# An antibody Fv against Psittacicella HPr, one replacement at a time

The starting design was an antibody Fv that sat against a patch of helices and loops on the phosphocarrier protein HPr from Psittacicella. Every structure and outcome here came from computer prediction, and none from a bench measurement.

Target: MTVSKDLIITAPHGIHMRPATAFAKAAKEFESKVTITAAGETVSAKSPVKIISLNLAKDTAITLTCDGADEEKALETLSALINTLE

Starting Fv: VH: DVQLVESGGGLVQPGGSRKLSCSASGFTFSDYYMHWVRQAPEKGLEWVAYISREGRLKYYADTVKGRFTISRDDPKNTLFLQMTSLRSEDTAMYYCVRDPDTGYKYGLDFWGQGTTLTVSS VL: DIVMTQATSSVPVTPGESVSISCRSSKSLLFLPDITSLYWFLQRPGQSPQLLIYRASNRFSGVPDRFSGSGSGTAFTLTISRLEAEDVGVYYCMQDLDTPFTFGAGTKLELK

Structure prediction before any mutation:
């Protein structure tokens, strides 16, 4: 079973190197596959380079998807984290 | 003129606590990530921690994780480092360092003069 | 942790000569095609470190053009042409690709 949540990027400068690295580091703590979808493109959220490739500016709509044994904990934790990224 | 002025160092016994401060002026403090970097006597540089603009992201070197807390008070233009369970290897000059975090240009572009912490019996 | 290695700890120098300082990283510092997460700092005697080179090859504002950075991937070089007496001090490389951010051990330039 897969879980997802729709979110809006609040980081004033978008998701660049430091916030992308912070998010990917947190996502790697979970067994679940973690992906971010924006504008029809889906990438692994465990790779800072892949996250950056989405060009996530402030106010961009995304879908965070988690799939695995710890999917619900991953979604809860990572969706809270993405709301704090700067 | 950009200024970063660290204070709060001095002599502390092992196991003790200390809070360092860094007073910022000459720039919009809230637009910057801030770092602590330390340098033991006659040694190299060691990154200690950083804090994001709004203070929501904090990261620490493994050598200080669980003992040190970085924080900021943006209305007072002040960065802090709360240190507990101090060890002799924490003896160092502690620098306050600003980081514009523009993503693809420069970071750690301005360093304070430092404040010396000595952890000794 | 990404290990930054500066194999040479000290280099005696004479004003007017050209000097190169090496730095190696334990993994590639390439973040994006034109973004390399490598910095050079100078710490002059009795002073705080100052930024010289960012993103491997870009001089920070106010840094003289006798300083140049080069390299990619895991191997980097800082070159000082026509060295001046004020260029003595300790040179550090640093990476900010991943936390913890890490510095090389430093290379000291000192007058003969």
């Amino acid at each position: 079973m897969t879980v997802s949540k729709d979110l809006i990027i609040t980081a004033p400068h978008g998701i660049h190197m430091r916030p992308a690295t912070a998010f990917a580091k947190a996502a790697k703590e979970f067994e679940s596959k973690v992906t971010i979808t924006a504008a029809g493109e889906t990438v692994s959220a465990k790779s800072p380079v892949k996250i950056i490739s989405l060009n996530l500016a402030k106010d961009t709509a995304i879908t965070l998807t988690c799939d695995g044994a710890d999917e619900e904990k991953a979604l809860e934790t990572l969706s809270a984290l993405i709301n704090t990224l700067e | 003129d950009v200024q970063l002025v660290e204070s709060g160092g001095g002599l502390v016994q092992p196991g003790g606590s200390r809070k360092l401060s860094c007073s910022a002026s000459g720039f919009t403090f809230s637009d910057y990530y801030m770092h602590w970097v330390r340098q033991a006597p006659e040694k190299g540089l060691e990154w200690v921690a950083y804090i994001s603009r709004e203070g929501r992201l904090k990261y620490y070197a493994d050598t200080v994780k669980g003992r040190f807390t970085i924080s900021r008070d943006d209305p007072k233009n002040t960065l802090f480092l709360q240190m507990t369970s101090l060890r002799s290897e924490d003896t160092a000059m502690y620098y306050c360092v600003r980081d514009p975090d523009t993503g693809y240009k420069y970071g750690l572009d301005f360093w304070g003069q430092g404040t010396t912490l000595t952890v000794s019996s | 942790d990404i290990v930054m290695t500066q194999a040479t700890s000290s280099v005696p120098v004479t004003p007017g000569e050209s000097v190169s300082i090496s730095c190696r990283s334990s993994k590639s510092l390439l973040f994006l095609p034109d973004i390399t997460s490598l910095y050079w700092f100078l710490q002059r005697p009795g002073q705080s470190p100052q930024l010289l080179i960012y993103r491997a090859s870009n001089r920070f504002s106010g840094v003289p053009d006798r300083f140049s950075g080069s390299g990619s991937g895991t191997a980097f070089t800082l070159t000082i042409s026509r060295l001046e007496a004020e260029d003595v001090g300790v040179y550090y490389c640093m990476q900010d690709l991943d936390t913890p951010f890490t510095f090389g051990a430093g290379t000291k330039l000192e007058l003969k």

Numbering is sequential along each chain, so it may differ from standard antibody schemes.

Target Arg18 formed salt bridges with heavy-chain Asp99 and light-chain Asp96, while heavy-chain Tyr33, heavy-chain Asp101 and light-chain Phe101 packed against it. CDR-H2 hydrogen-bonded to Glu86, the last residue of the target sequence, and CDR-L1 lay against target Met17 and Ile52. Each candidate carried one replacement and was compared with the incumbent, the best design up to that point.

## CDR-L1 and the surroundings of target Arg18

Light-chain p.Phe31Tyr was likely on par with the incumbent as a binder. Both rings packed against target Met17 and Ile52. The added hydroxyl found no hydrogen-bond partner on the target, so it apparently had little to offer this greasy patch.

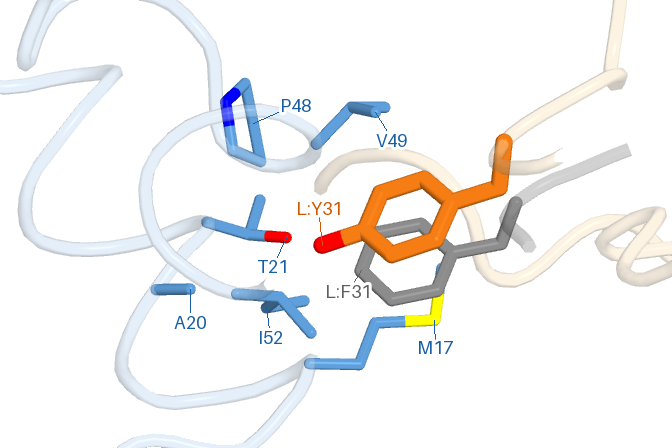
Light-chain p.Phe31Tyr near target Met17, Val49 and Ile52, with the old side chain gray, the new one orange and target residues blue. Throughout, dashed lines are the polar contacts of just the one model drawn; the description keeps to bonds found in a majority of the models.

Next came heavy-chain p.Asp99Tyr, which tended to worsen predicted binding. Aspartate had formed a salt bridge with target Arg18, whereas the tyrosine candidate could not be placed reliably. Trading a compact counter-charge for a bulky neutral ring probably left the arginine less well accommodated.

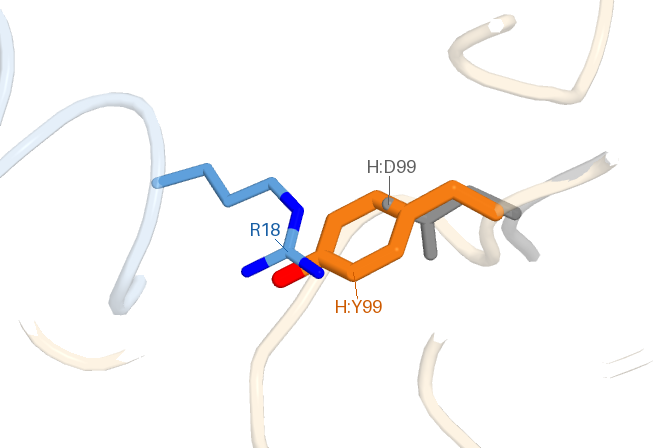
Heavy-chain p.Asp99Tyr, laid onto the earlier design's pose, with target Arg18.

The heavy-chain p.Gly103Asp mutant was expected to bind about as well as the incumbent. Glycine had only grazed target His16 and Met17, and aspartate made no lasting contact. Heavy-chain Arg56 also lost its hydrogen bond to the backbone of target Thr84, without evident cost.

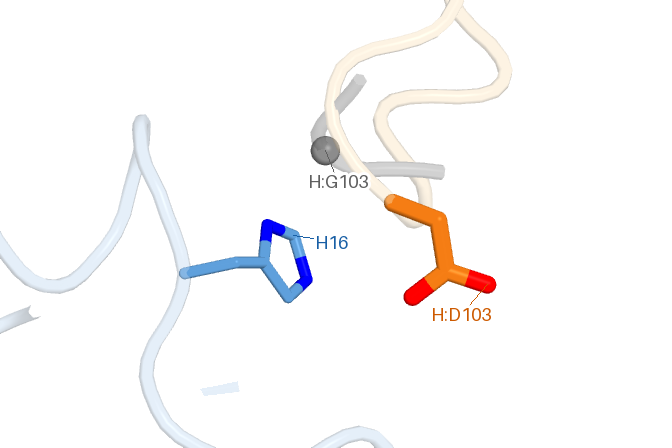
Heavy-chain p.Gly103Asp beside target His16.

Light-chain p.Phe101Gln likely made a poorer binder than the incumbent. Phenylalanine had packed against target Arg18, and with glutamine the binding arrangement became uncertain. An aromatic face suits arginine's flat, charged end, and a flexible amide was presumably a poor substitute.

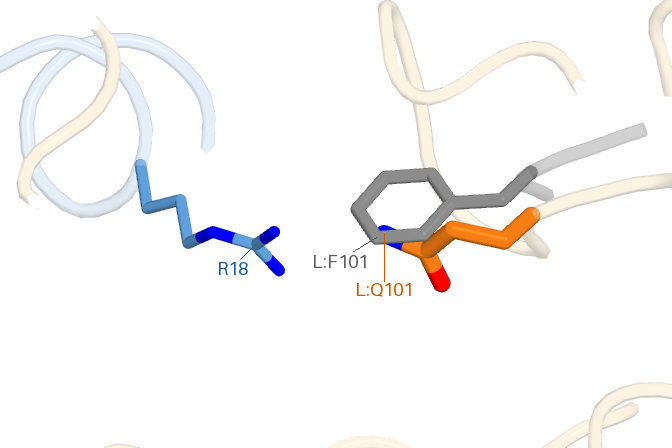
Light-chain p.Phe101Gln beside target Arg18.

Heavy-chain p.Tyr50Thr tended to weaken binding in the prediction. Tyrosine had made only glancing contact with target Arg18, yet the threonine candidate had no dependable pose. That contact hardly explained the result, though the large ring may have supported neighboring binder residues.

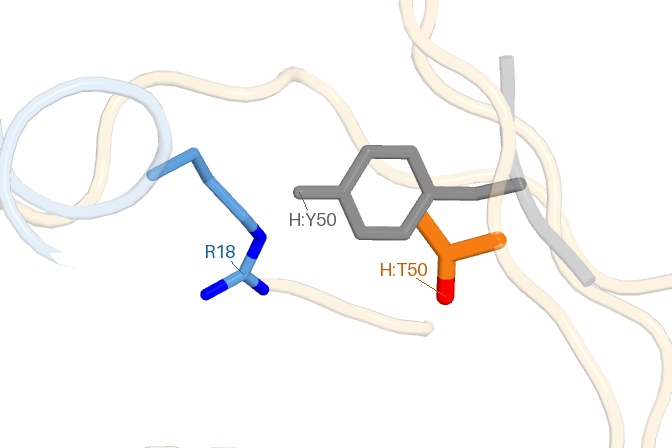
Heavy-chain p.Tyr50Thr near target Arg18.

## CDR-H2 and the end of the target chain

The heavy-chain p.Leu57Tyr mutant was expected to bind less avidly than the incumbent. Leucine had rested against target Leu85, an ordinary hydrophobic pairing, but tyrosine left the docking in doubt. A longer, rigid ring may not have fitted the available space.

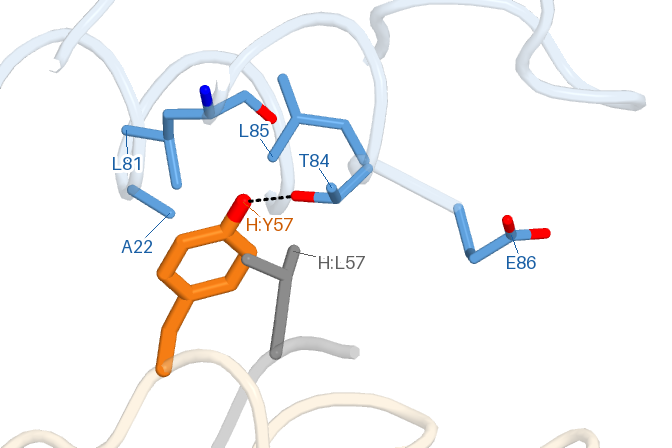
Heavy-chain p.Leu57Tyr with target Ala22, Leu81, Thr84, Leu85 and Glu86.

Heavy-chain p.Glu54Pro was likely a poorer binder too. Glutamate had packed against target Glu86, putting like charges close together, but had also hydrogen-bonded to it through its own backbone. Proline gave no trustworthy complex. It lacks a backbone NH and restricts loop shape, which plausibly outweighed any relief from repulsion.

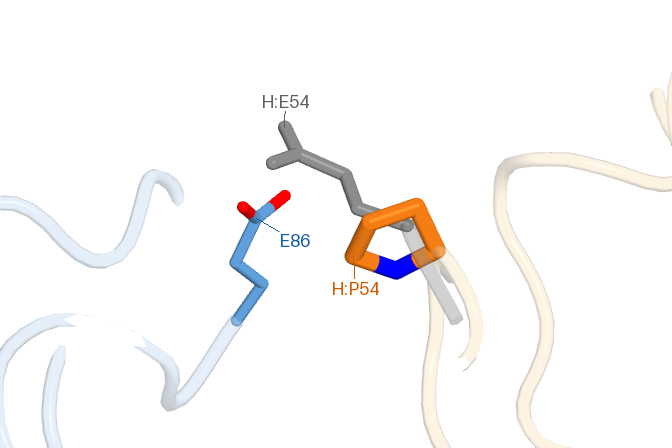
Heavy-chain p.Glu54Pro beside target Glu86.

## The CDR-H1 and CDR-L1 aromatics

Heavy-chain p.Tyr33Arg tended to worsen modelled binding. Tyrosine had packed against target Arg18, and the arginine candidate did not settle convincingly on the target. Losing the ring was one plausible cause, and bringing two positive charges together may have added to it.

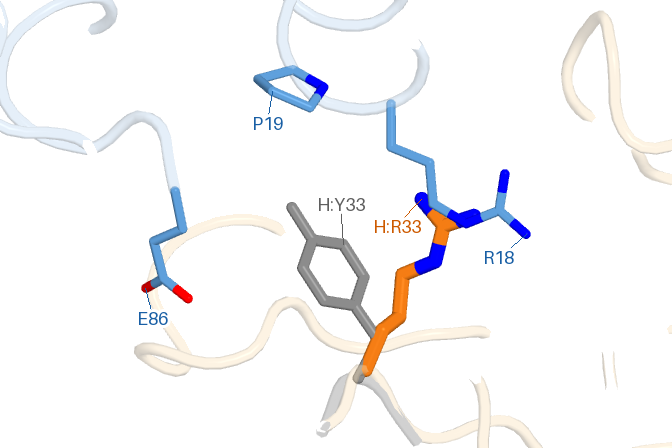
Heavy-chain p.Tyr33Arg, laid onto the earlier design's pose, with target Arg18, Pro19 and Glu86.

The light-chain p.Phe31Leu mutant was predicted to hold the target much as the incumbent did. Leucine kept the packing on target Met17 and Ile52 and also reached Val49, while heavy-chain Tyr104 picked up Met17. This patch apparently did not require an aromatic partner.

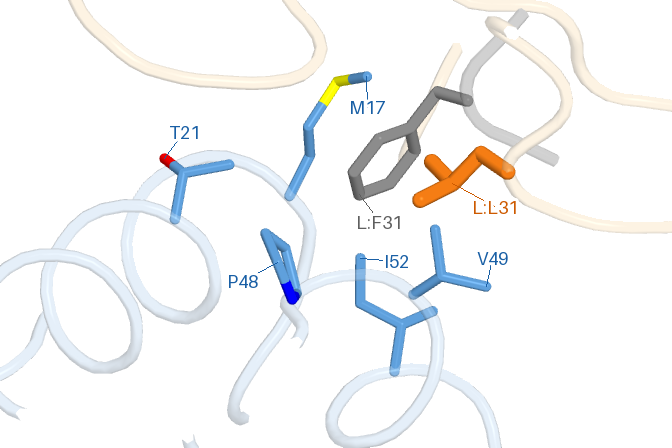
Light-chain p.Phe31Leu among target Met17, Pro48, Val49 and Ile52.

Light-chain p.Phe31His likely matched the incumbent in binding. Histidine retained target Met17 but lost Ile52, and heavy-chain Asp101 stopped packing against target Arg18. With tyrosine, leucine and the more polar histidine all tolerated, position 31 looked permissive.

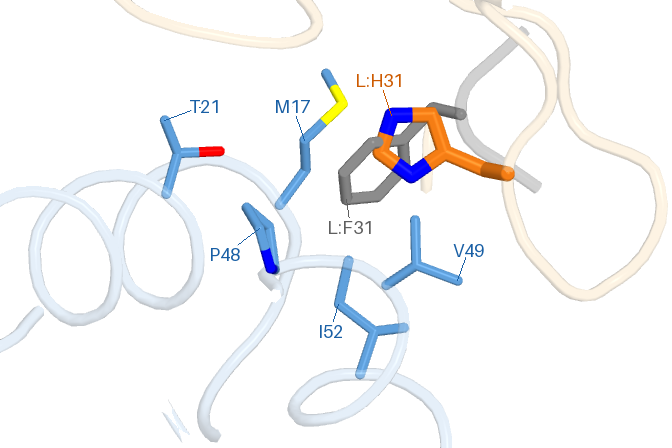
Light-chain p.Phe31His near target Met17, Val49 and Ile52.

Heavy-chain p.Tyr33Asp tended to reduce predicted binding. Tyrosine's packing on target Arg18 gave way to an uncertain pose, even though aspartate could in principle pair with arginine. Since both charges had fared worse here, the likelier common cause was loss of the broad aromatic surface.

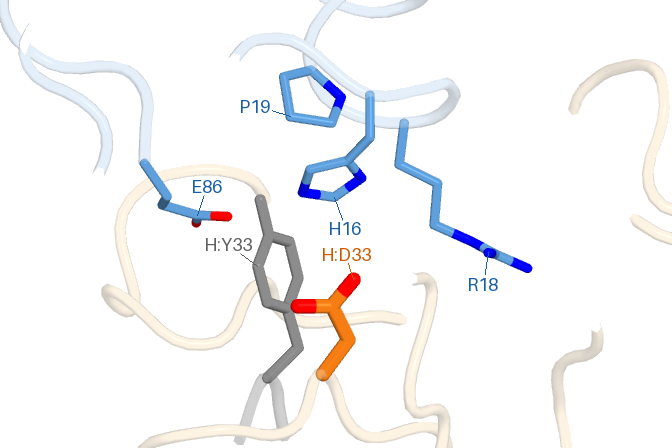
Heavy-chain p.Tyr33Asp with target His16, Arg18, Pro19 and Glu86.

## Around target His13, His16 and Glu86

The heavy-chain p.Arg53Tyr mutant was expected to bind more avidly than the incumbent, and it took over that role. Arginine had packed on target His13 and hydrogen-bonded to the backbone of Glu86. Tyrosine gave up that bond, but kept the His13 packing and the bond from its own backbone to Glu86. It also packed against Glu86 and hydrogen-bonded to target His16.

Nearby, heavy-chain Tyr33 and Gly55 gained hydrogen bonds to target Glu86, and heavy-chain Arg56 gained one to target Thr10. The benefit may have come from the whole loop seating better, as much as from the new ring.

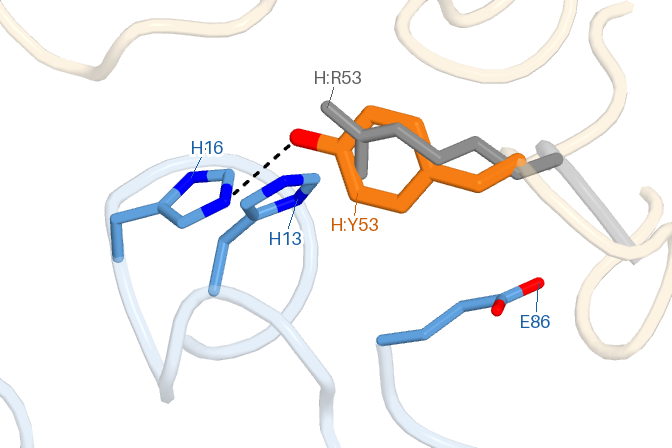
Heavy-chain p.Arg53Tyr with target His13, His16 and Glu86.

Heavy-chain p.Tyr33Arg, tried on this new background, was likely a far poorer binder than the incumbent. Tyr33 by then packed on both target Arg18 and Glu86 and hydrogen-bonded to the Glu86 backbone. Arginine again yielded no reliable pose. The large drop was consistent with the ring now linking the two parts of the site.

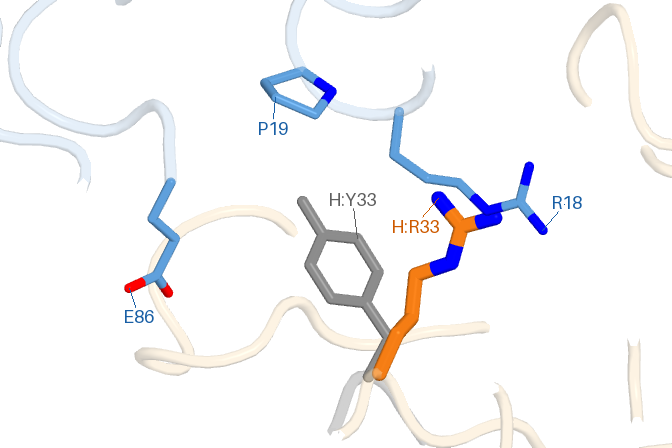
Heavy-chain p.Tyr33Arg, overlaid on the earlier design's pose, with target Arg18, Pro19 and Glu86.

Heavy-chain p.Tyr53Asn tended to leave predicted binding alone, and tyrosine stayed. Asparagine merely brushed target His13 and Glu86 and lacked the His16 hydrogen bond. Meanwhile, heavy-chain Leu57 exchanged packing on target Thr84 for Ala22, and heavy-chain Tyr59 hydrogen-bonded to the Ala22 backbone. Either these shifts compensated, or the earlier gain owed more to removing arginine than to adding a ring.

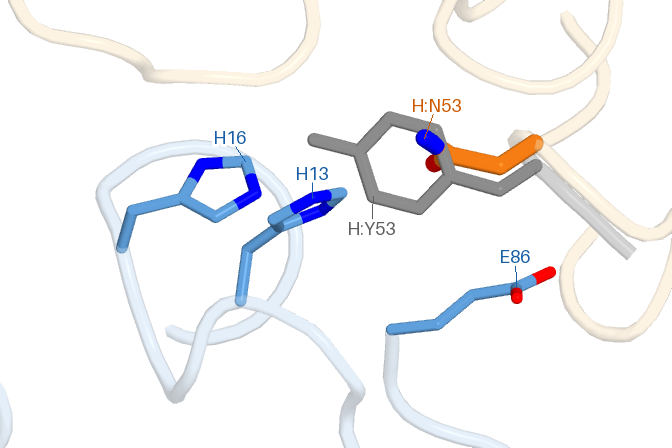
Heavy-chain p.Tyr53Asn near target His13, His16 and Glu86.

The heavy-chain p.Leu57Met mutant was predicted to bind more tightly and became the incumbent, with Tyr53 retained. Leucine had packed on target Thr84 and Leu85, whereas methionine reached Pro19, Leu85 and Glu86. An unbranched, flexible chain could probably follow this surface better than leucine or the rigid tyrosine tried earlier.

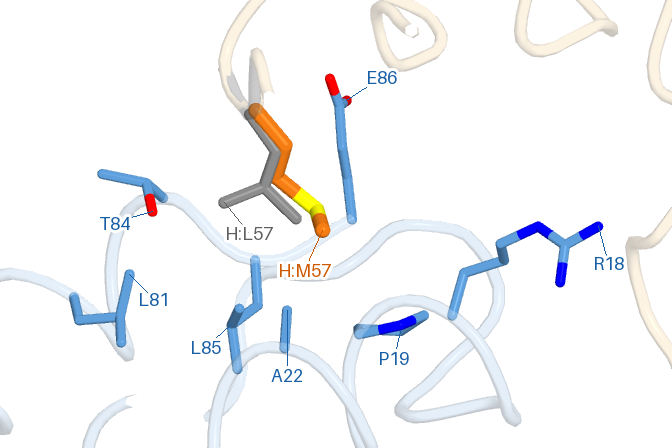
Heavy-chain p.Leu57Met with target Pro19, Thr84, Leu85 and Glu86.

## CDR-L3 and CDR-H3

Light-chain p.Thr99Pro likely made a far poorer binder than the incumbent. Both residues hydrogen-bonded to target Lys25 through their backbone, and heavy-chain Tyr33 even gained packing on target His16. The contacts therefore did not explain the large loss. Proline may have strained CDR-L3, which already had a proline at the next position.

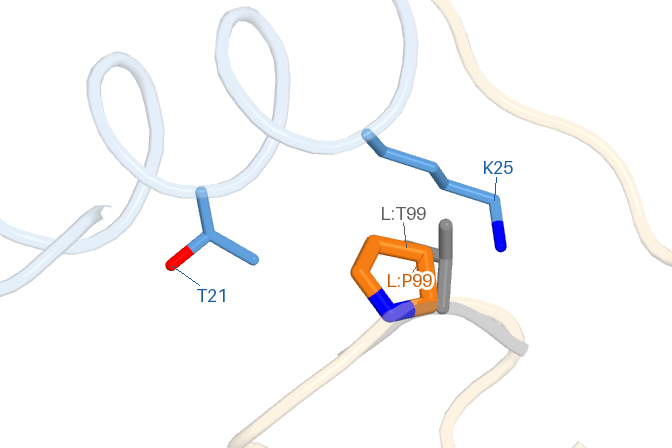
Light-chain p.Thr99Pro near target Thr21 and Lys25.

Heavy-chain p.Thr102Gln tended to make little difference to modelled binding and was not kept. Threonine had no persistent target contact, while the longer glutamine packed on target His13 and hydrogen-bonded to it. Heavy-chain Tyr33 also gained packing on target His16. The new bond may simply have replaced an equally good one to water.

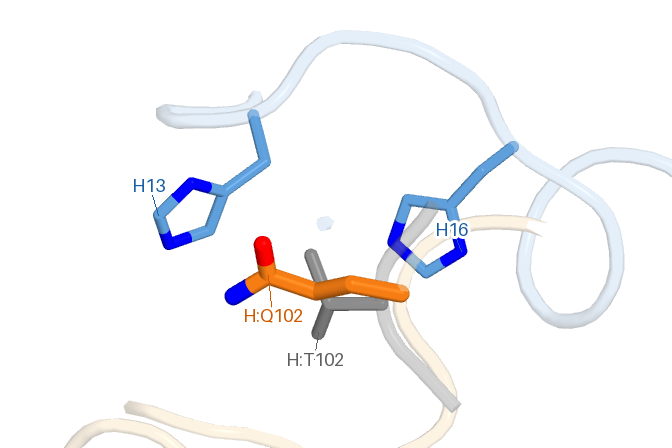
Heavy-chain p.Thr102Gln near target His13 and His16.

The heavy-chain p.Asp101Ser mutant was expected to bind more avidly than the incumbent and was carried forward. Aspartate and serine both packed against target Arg18. Elsewhere, heavy-chain Tyr33 gained packing on target His16, and light-chain Thr99 added a side-chain hydrogen bond to target Lys25. Asp101 had formed no salt bridge, and its initial hydrogen bond to His16 was already gone, so a small neutral residue may have been cheaper to bury.

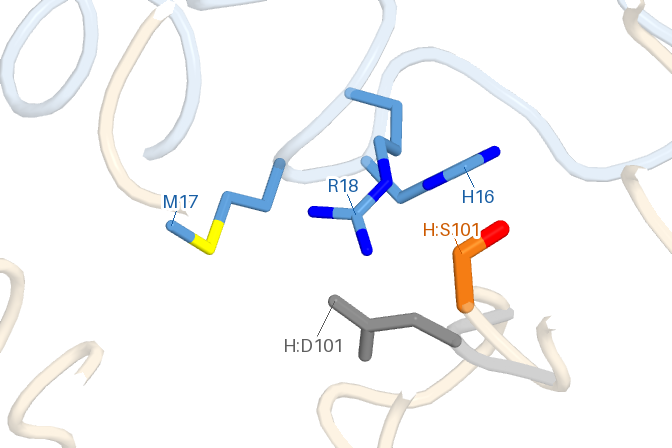
Heavy-chain p.Asp101Ser with target His16, Met17 and Arg18.

## The resulting complex

The best design overall combined heavy-chain p.Arg53Tyr, p.Leu57Met and p.Asp101Ser with the original light chain. It was predicted to bind far better than the starting Fv, and its interface was modelled with confidence.

Final Fv: VH: DVQLVESGGGLVQPGGSRKLSCSASGFTFSDYYMHWVRQAPEKGLEWVAYISYEGRMKYYADTVKGRFTISRDDPKNTLFLQMTSLRSEDTAMYYCVRDPSTGYKYGLDFWGQGTTLTVSS VL: DIVMTQATSSVPVTPGESVSISCRSSKSLLFLPDITSLYWFLQRPGQSPQLLIYRASNRFSGVPDRFSGSGSGTAFTLTISRLEAEDVGVYYCMQDLDTPFTFGAGTKLELK

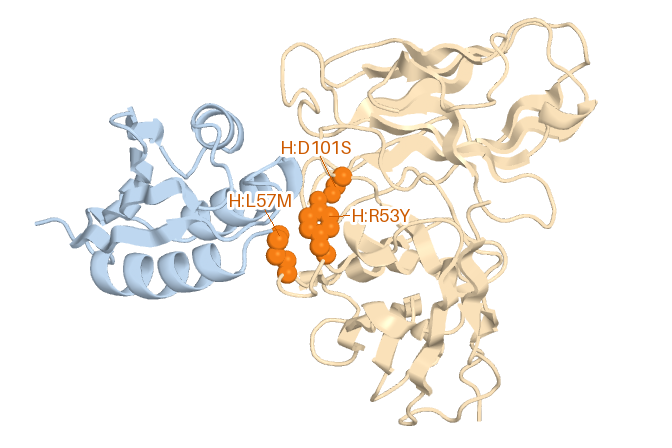
The whole final complex, with the target pale blue, the binder pale orange and the side chains that differ from the start as orange spheres.

## What this target wants from a binder

Around target Arg18, the predictions favored acids that actually formed salt bridges, heavy-chain Asp99 and light-chain Asp96, together with aromatic walls from heavy-chain Tyr33 and light-chain Phe101. Heavy-chain Tyr50 was also worth preserving. At heavy-chain 101, where aspartate formed no salt bridge, they preferred serine.

At target Glu86, they favored a CDR-H2 backbone free to hydrogen-bond through heavy-chain 53 to 55, backed by heavy-chain Ser52 and the salt bridge from Arg56. Heavy-chain 53 suited a neutral residue able to hydrogen-bond, tyrosine or asparagine, and heavy-chain 57 suited flexible, hydrophobic methionine.

The target's Met17 and Ile52 patch accepted several side chains at light-chain 31, and the replacements at heavy-chain 102 and 103 made little difference. The predictions argued against either charge at heavy-chain 33, tyrosine at heavy-chain 57 or 99, glutamine at light-chain 101, and proline at heavy-chain 54 or light-chain 99.